# Nanobody design against a DUF4031 domain-containing protein

Target, a DUF4031 domain-containing protein from Betaproteobacteria: MAVYVDDECIEWRGKVWCHMVADTPEELHIFAARIGLKRVWFQSQSNYPHYDITLSVRGRALQLGAILADRPTLLSCARELKRQIAVQQEVPAAQLTLVF

Starting nanobody (numbered sequentially, like the target): QVQLVESGGGLVQPGGRLRLSCAASGFTSRISLMQWYRQSPGTERELVAAITMRGGLTDYGDSVKGRFTISRDNAKTTVYLEMNSLKPEDTATYYCSAEAGLKLYWGRGTQVTVSS

Here is the predicted structure of the unmutated complex.
């Protein structure tokens, strides 16, 4: 159970961007809120769901217990996040009706 | 043994300038990022400036943007912090940090005091 940040960041539109992911969506969103990220910034439509963070936000994440991870680890984690999000969205409507 | 050695701190009047240096040595893994953090008593450590080693890309804390400049000398494995228009609020211990091999390394810090 962990939150991960990139060990390398990229330039995009004149800013340095890094990625933050976690083992589960719940952990990710709780941690993101703790460091001041808005839920709407979550890249849920990506093939690799994540938050984009600046170097300064990344530094704060590391101080609060996030772990440096290499790119293969981040990509693998993000793919697992996508799978988990998809499973959570597949609760059948008929099943929910029967529960009530 | 891995070392980060900061230098260039001192006492300066408001509006003054200082240049900090951080020399890195003993690393067996490639350094991906070098940074300056600062901490005043009773506060959390905050990011001041960061520079990527691959592309020289920089970022700054909001309170120092436009006043401070980070740079590096790849041949010496050294980073610098040019601090201009110093304010009493910039008084802190300044720490150099490096990221290498998925680990975070810290120097011992250098004191900067801005007072009249």
């Amino acid at each position: 159970m962990a939150v991960y940040v990139d060990d390398e960041c990229i330039e995009w539109r004149g800013k340095v961007w890094c990625h933050m992911v976690a083992d589960t969506p719940e952990e990710l969103h709780i941690f993101a809120a703790r460091i001041g990220l808005k839920r709407v910034w979550f890249q849920s439509q990506s093939n690799y769901p994540h938050y984009d963070i600046t170097l300064s936000v990344r530094g704060r994440a590391l101080q609060l217990g996030a772990i440096l991870a290499d790119r293969p680890t981040l990509l693998s984690c993000a793919r697992e996040l996508k799978r988990q999000i998809a499973v959570q969205q597949e609760v059948p409507a008929a099943q929910l009706t029967l529960v009530f | 043994q891995v070392q980060l050695v900061e230098s260039g701190g001192g006492l300066v009047q408001p509006g003054g300038r200082l240049r900090l240096s951080c020399a890195a040595s003993g690393f067996t893994s490639r350094i991906s990022l070098m940074q300056w953090y600062r901490q005043s008593p009773g506060t959390e450590r905050e990011l001041v400036a960061a520079i990527t080693m691959r592309g020289g890309l920089t970022d700054y804390g909001d309170s120092v943007k436009g006043r401070f400049t980070i740079s590096r000398d790849n041949a010496k494995t050294t980073v610098y912090l040019e601090m201009n228009s110093l304010k009493p609020e910039d008084t802190a211990t300044y720490y150099c940090s490096a990221e290498a091999g998925l680990k975070l390394y810290w120097g011992r810090g250098t004191q900067v005091t801005v007072s009249s």

All structures and binding outcomes here come from prediction; none has been measured.

Round 1. The mutation p.Leu102Tyr changes a CDR3 leucine that rests against target Asp7, Leu68 and Ala69. It is predicted to be neutral, and the starting design remains the running best. The tyrosine keeps Leu68 and Ala69 and trades Asp7 for Asp70, while framework Tyr37 and Arg45 settle against target Gly59 and Gln63, respectively. Gains and losses may simply cancel.

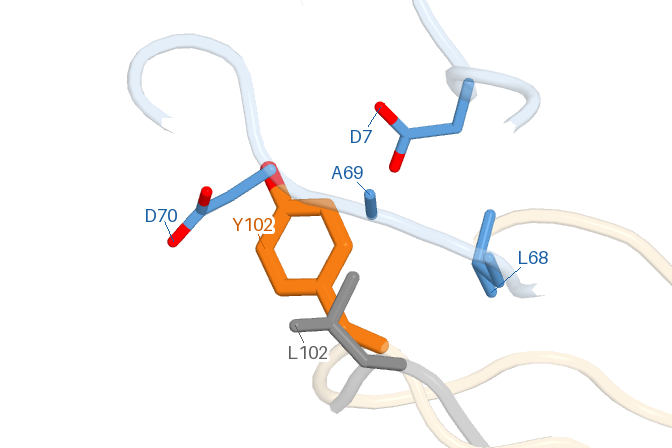
The p.Leu102Tyr site with target Asp7, Leu68, Ala69 and Asp70, showing the old side chain in gray, the new one in orange and target residues in blue. Here and below, any dashes link polar atoms that lie close in one sampled model; only those that persist from model to model count as bonds in the text.

Round 2. In CDR2, p.Asp59Leu replaces an aspartate that lies against target Leu55 and hydrogen-bonds to its backbone. Predicted affinity is far lower, and the mutation is dropped. The variant cannot be placed reliably on the target. A bulkier, nonpolar side chain probably suits this spot poorly, since it has nothing to offer the polar backbone at the start of a target helix.

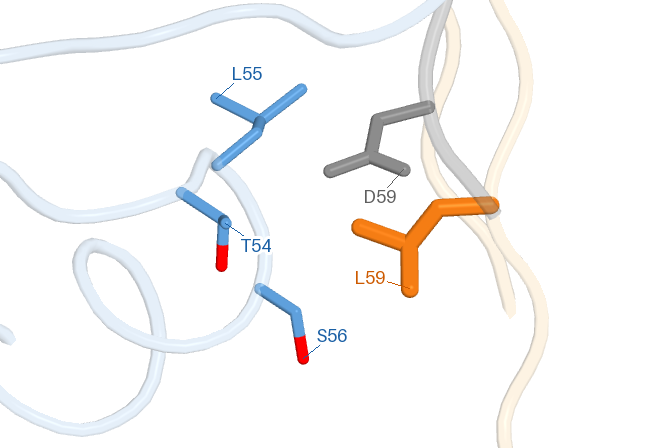
The p.Asp59Leu site beside target Thr54, Leu55 and Ser56.

Round 3. Next, p.Arg54Tyr alters a CDR2 arginine that only grazes target Glu8. This is predicted to destabilize the complex severely and is not kept. No dependable binding mode emerges. So faint a contact hardly explains the loss, though the positive charge may matter near the target's acidic Asp7 and Glu8.

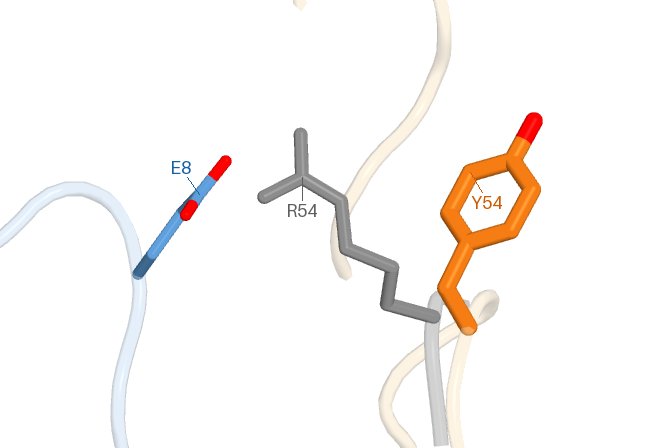
The p.Arg54Tyr variant laid onto the earlier design's pose, with target Glu8.

Round 4. With p.Arg54Phe, the same nanobody arginine at the edge of target Glu8 becomes an aromatic residue without a hydroxyl. The modelled interaction gets much weaker, so Arg54 stays. Again the placement is uncertain. Both rings fare alike, which points to the loss of arginine or the added aromatic bulk as the cause, and away from the hydroxyl.

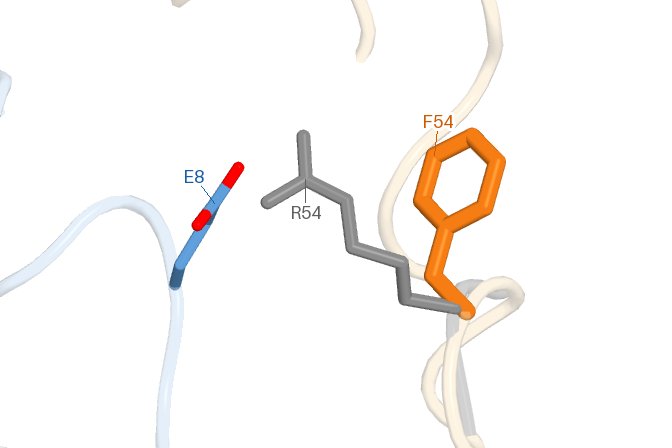
The p.Arg54Phe variant superimposed on the earlier design's pose, near target Glu8.

Round 5. The CDR3 mutation p.Glu99Trp replaces a glutamate that forms a salt bridge with target Arg58 and leans on target Leu68. It is predicted to be strongly deleterious and is discarded. The variant has no well-defined position on the target. Tryptophan cannot pair with the arginine's charge, and its large ring likely fits badly in the glutamate's place.

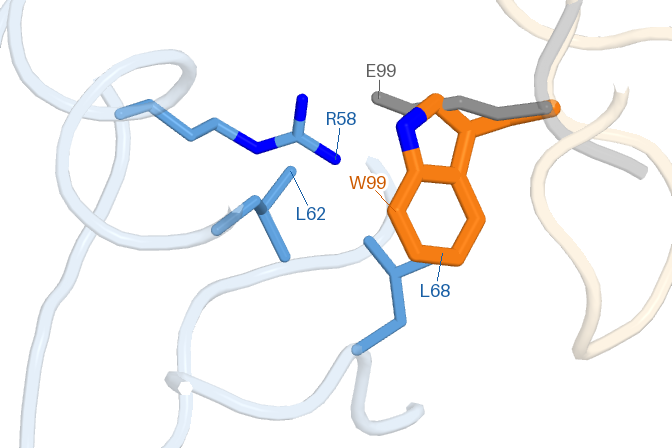
The p.Glu99Trp variant overlaid on the earlier design's pose, with target Arg58, Leu62 and Leu68.

Round 6. In CDR1, p.Ser32Lys lengthens a serine that scarcely reaches target Asp7. Predicted affinity is higher, and this design becomes the running best. Lys32 forms salt bridges with target Asp7 and Glu8 and lies along Glu8, while nanobody Asp59 gains a hydrogen bond to target Ser56. The likely reason is that a long, positive side chain reaches acidic groups that serine left unpaired.

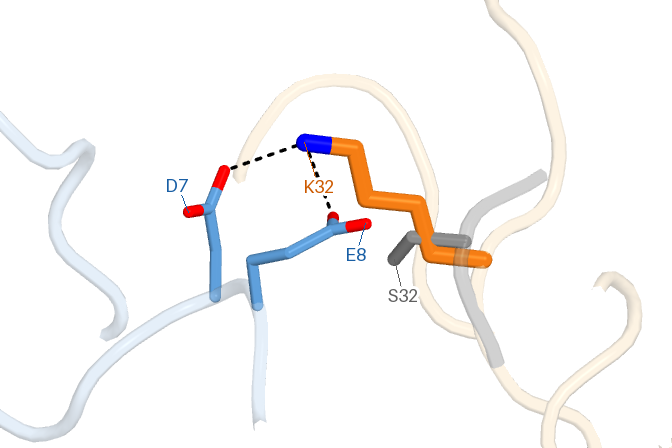
The p.Ser32Lys site facing target Asp7 and Glu8.

Round 7. On the Lys32 background, p.Leu104Asp changes a CDR3 leucine in marginal contact with target Leu68. The modelled interaction gets far weaker, and the leucine is retained. No trustworthy arrangement of the complex is found. The contacts do not account for this; the leucine may support the shape of CDR3, or the new charge may be unwelcome.

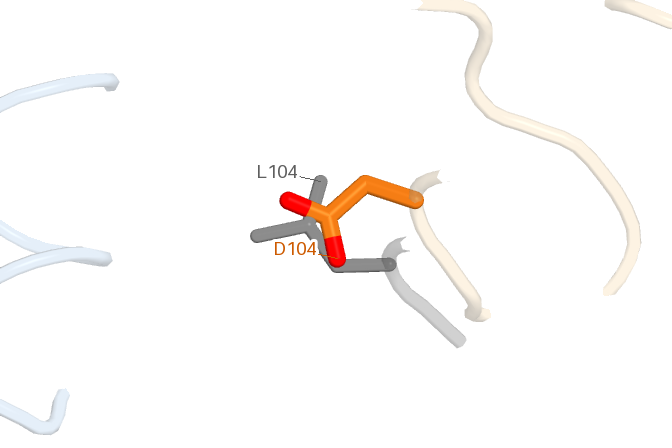
The p.Leu104Asp site, with no target residue close enough to be drawn.

Round 8. The mutation p.Leu102Thr shortens the CDR3 leucine, which in the running best touches target Asp7, Leu68, Ala69 and Asp70. It is predicted to destabilize the complex and is set aside. Threonine holds only Asp70, and a salt bridge from nanobody Arg30 to target Glu8 disappears. The smaller side chain seems unable to cover the nonpolar surface of Leu68 and Ala69.

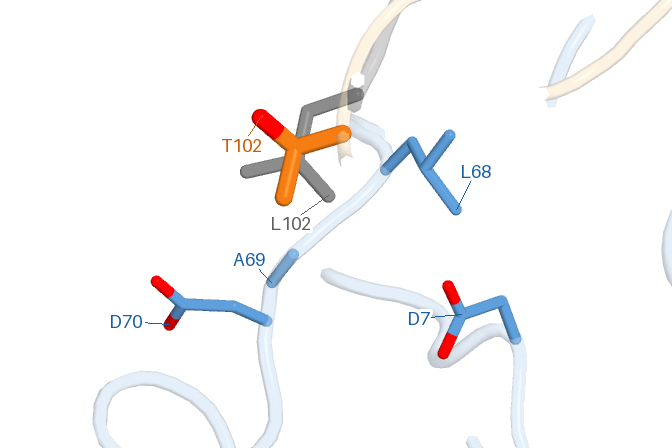
The p.Leu102Thr site with target Asp7, Leu68, Ala69 and Asp70.

Round 9. In CDR2, p.Leu57Met swaps a leucine that sits on the target's strand residues Glu11 and Val16. Predicted affinity is essentially unchanged, so the running best stands. Methionine meets the same residues. This patch appears to accept a medium-sized hydrophobic side chain, whether branched or straight.

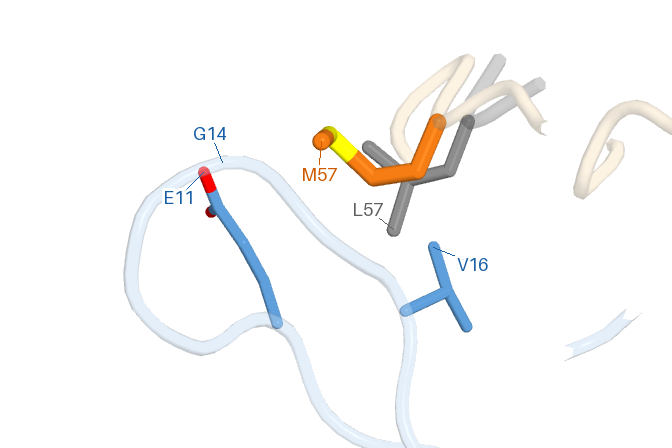
The p.Leu57Met site near target Glu11, Gly14 and Val16.

Round 10. The mutation p.Lys103Glu reverses the charge of a CDR3 lysine that just brushes target Leu68. It is predicted to be deleterious and is not carried forward. Glutamate makes the same faint contact, but nanobody Arg30 loses its salt bridge to target Glu8. Local packing explains little; a negative charge may be disfavored by nearby target acids such as Asp70.

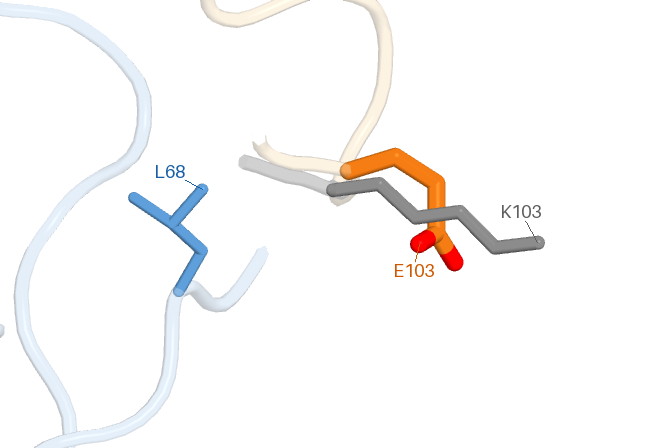
The p.Lys103Glu site beside target Leu68.

Round 11. With p.Leu102Gln, a polar residue of similar size replaces the CDR3 leucine lying across target Asp7, Leu68, Ala69 and Asp70. The modelled interaction gets weaker, and the running best is unchanged. Glutamine keeps Ala69 and Asp70 but lets go of Asp7 and Leu68. As with threonine, the Leu68 contact is lost, suggesting that this site needs a substantial nonpolar face.

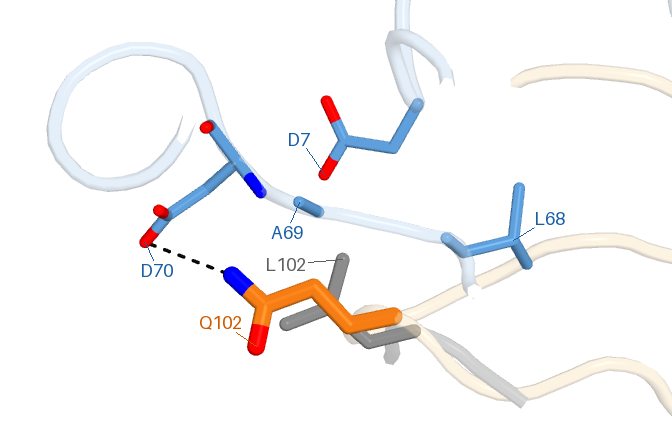
The p.Leu102Gln site with target Asp7, Leu68, Ala69 and Asp70.

Round 12. The mutation p.Glu99Asp trims one methylene from the CDR3 glutamate that pairs with target Arg58 and touches target Leu68. Predicted affinity is much lower, so Glu99 stays. Aspartate preserves both interactions; elsewhere, nanobody Tyr37 meets target Gly59 and nanobody Arg30 parts from target Glu8. These changes do not readily explain so large a drop. Perhaps the shorter acid reaches Arg58 only by straining the rest of the interface.

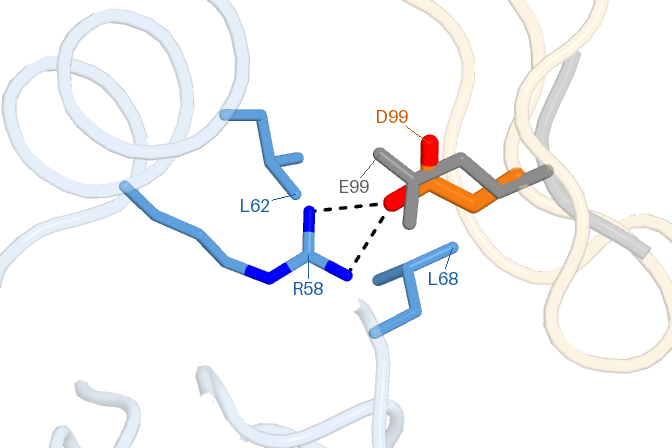
The p.Glu99Asp site with target Arg58, Leu62 and Leu68.

Round 13. In CDR2, p.Asp59Ser replaces the aspartate that now rests on target Leu55 and hydrogen-bonds to both the backbone and side chain of target Ser56. The change is predicted to be neutral and is not adopted. Serine keeps only the Leu55 contact, so those hydrogen bonds seem dispensable. Taken with the leucine of round 2, this suggests that being small and polar matters more here than any particular bond.

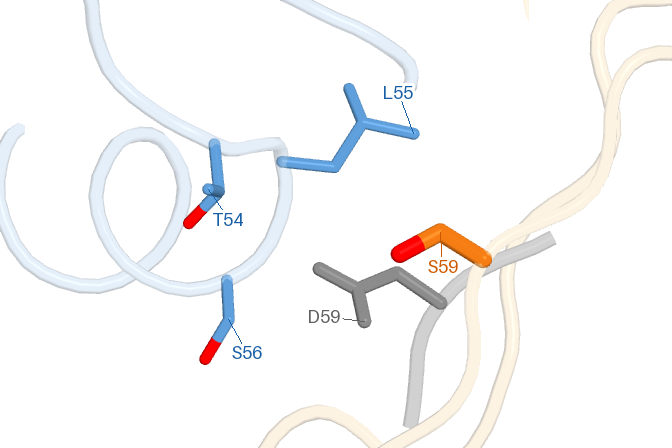
The p.Asp59Ser site beside target Thr54, Leu55 and Ser56.

Round 14. The mutation p.Lys103Arg exchanges the CDR3 lysine on the fringe of target Leu68 for another basic residue. The modelled interaction stays about as strong, and the lysine remains. Arginine also only skims Leu68. Set against the glutamate of round 10, this implies that charge counts for more than shape at this position.

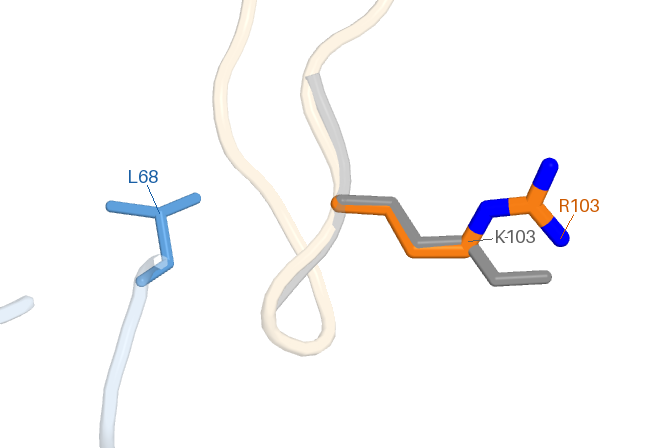
The p.Lys103Arg site beside target Leu68.

Round 15. Now with Lys32 present, p.Leu102Tyr again replaces the CDR3 leucine, which touches target Asp7, Leu68, Ala69 and Asp70. It is predicted to stabilize the complex and joins the running best. Tyrosine covers Leu68, Ala69 and Asp70, while nanobody Lys32 closes in on target Asp7, and nanobody Leu33 and Thr52 reach target Cys9. Nanobody Arg30 and Lys32 lose their salt bridges to target Glu8, and framework Arg45 loses its backbone hydrogen bond to target Gln63. The added packing apparently outweighs these losses. Because the same mutation was neutral in round 1, its predicted benefit depends on Lys32, possibly because the lysine holds Asp7 as the tyrosine leaves it.

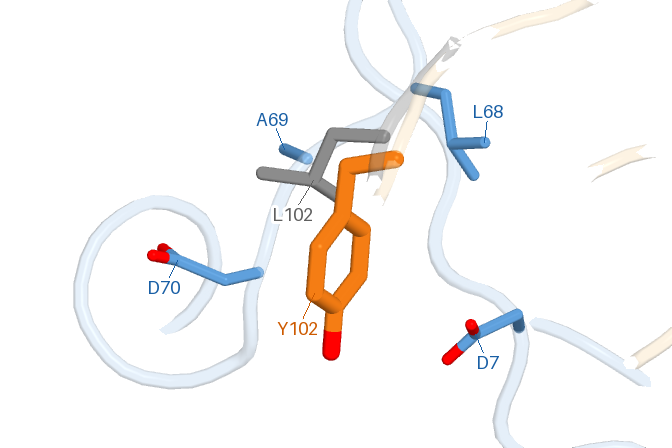
The p.Leu102Tyr site with target Asp7, Leu68, Ala69 and Asp70.

Round 16. The mutation p.Tyr102Trp enlarges the CDR3 ring that lies on target Leu68, Ala69 and Asp70. Predicted affinity is far lower, and Tyr102 is kept. The variant yields no credible docked structure. The site probably has a size limit, with room for leucine or tyrosine but not for tryptophan's fused rings.

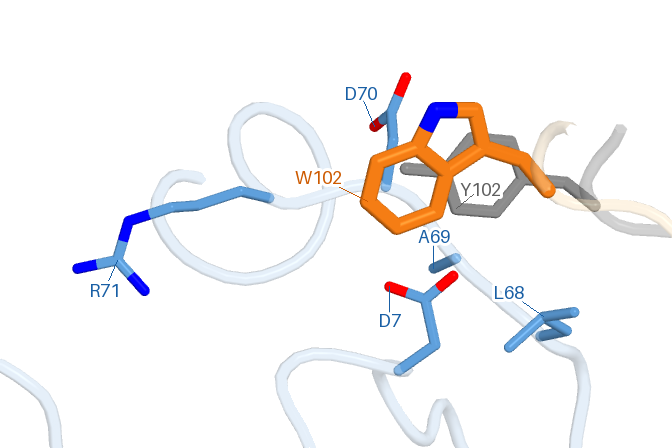
The p.Tyr102Trp site with target Asp7, Leu68, Ala69, Asp70 and Arg71.

Round 17. In CDR2, p.Thr58Tyr replaces a threonine that makes only glancing contact with target Val16. The modelled interaction gets stronger, and the mutation is carried forward. Tyrosine lightly touches target Val16 and now also target Leu55. Such slight contacts do not fully explain the gain; the ring may shelter the edge of the hydrophobic patch or steady CDR2.

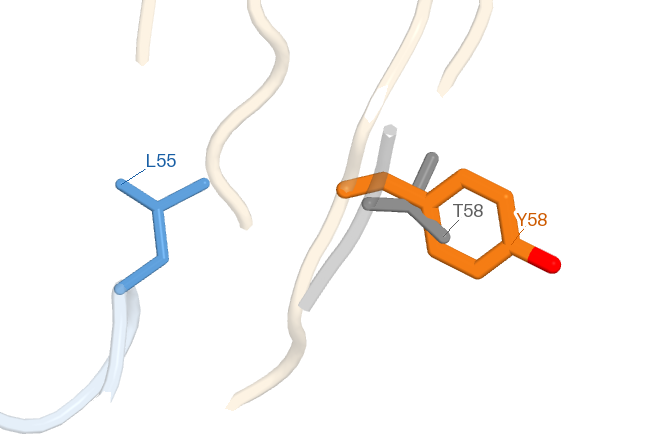
The p.Thr58Tyr site near target Leu55.

The best design overall is p.Ser32Lys/p.Thr58Tyr/p.Leu102Tyr. Its predicted affinity is far higher than that of the starting nanobody, and its interface is modelled with confidence.

Final nanobody: QVQLVESGGGLVQPGGRLRLSCAASGFTSRIKLMQWYRQSPGTERELVAAITMRGGLYDYGDSVKGRFTISRDNAKTTVYLEMNSLKPEDTATYYCSAEAGYKLYWGRGTQVTVSS

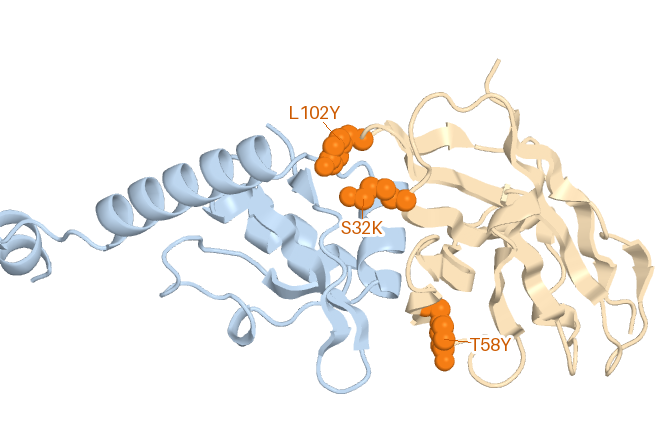
The whole final complex, with the target in pale blue, the nanobody in pale orange and the side chains that differ from the start as orange spheres.

The predictions favor a binder that combines nonpolar packing with well-placed charges. Target Leu55 is surrounded by nanobody Leu33, Ala50 and Asp59, with Tyr58 at the rim. Nanobody Leu33 and Thr52 cover target Cys9, and leucine or methionine at position 57 covers target Glu11 and Val16. The framework also contributes in the final model, although none of these residues was varied: Tyr37, Glu44, Arg45 and Leu47 line the target helix at Ser56, Gly59, Arg60 and Gln63.

On the nanobody, the favored side chains are lysine at 32 to pair with target Asp7, glutamate at 99 to reach target Arg58, and, together with Lys32, tyrosine at 102 over target Leu68, Ala69 and Asp70. Position 59 does best with a small polar residue, 58 with tyrosine over threonine, and 103 with a positive charge. Arg54 and Leu104 are best retained despite their faint contacts.

The predictions argue against aromatic rings at 54, leucine at 59, aspartate or tryptophan at 99, threonine, glutamine or tryptophan at 102, and acidic residues at 103 or 104.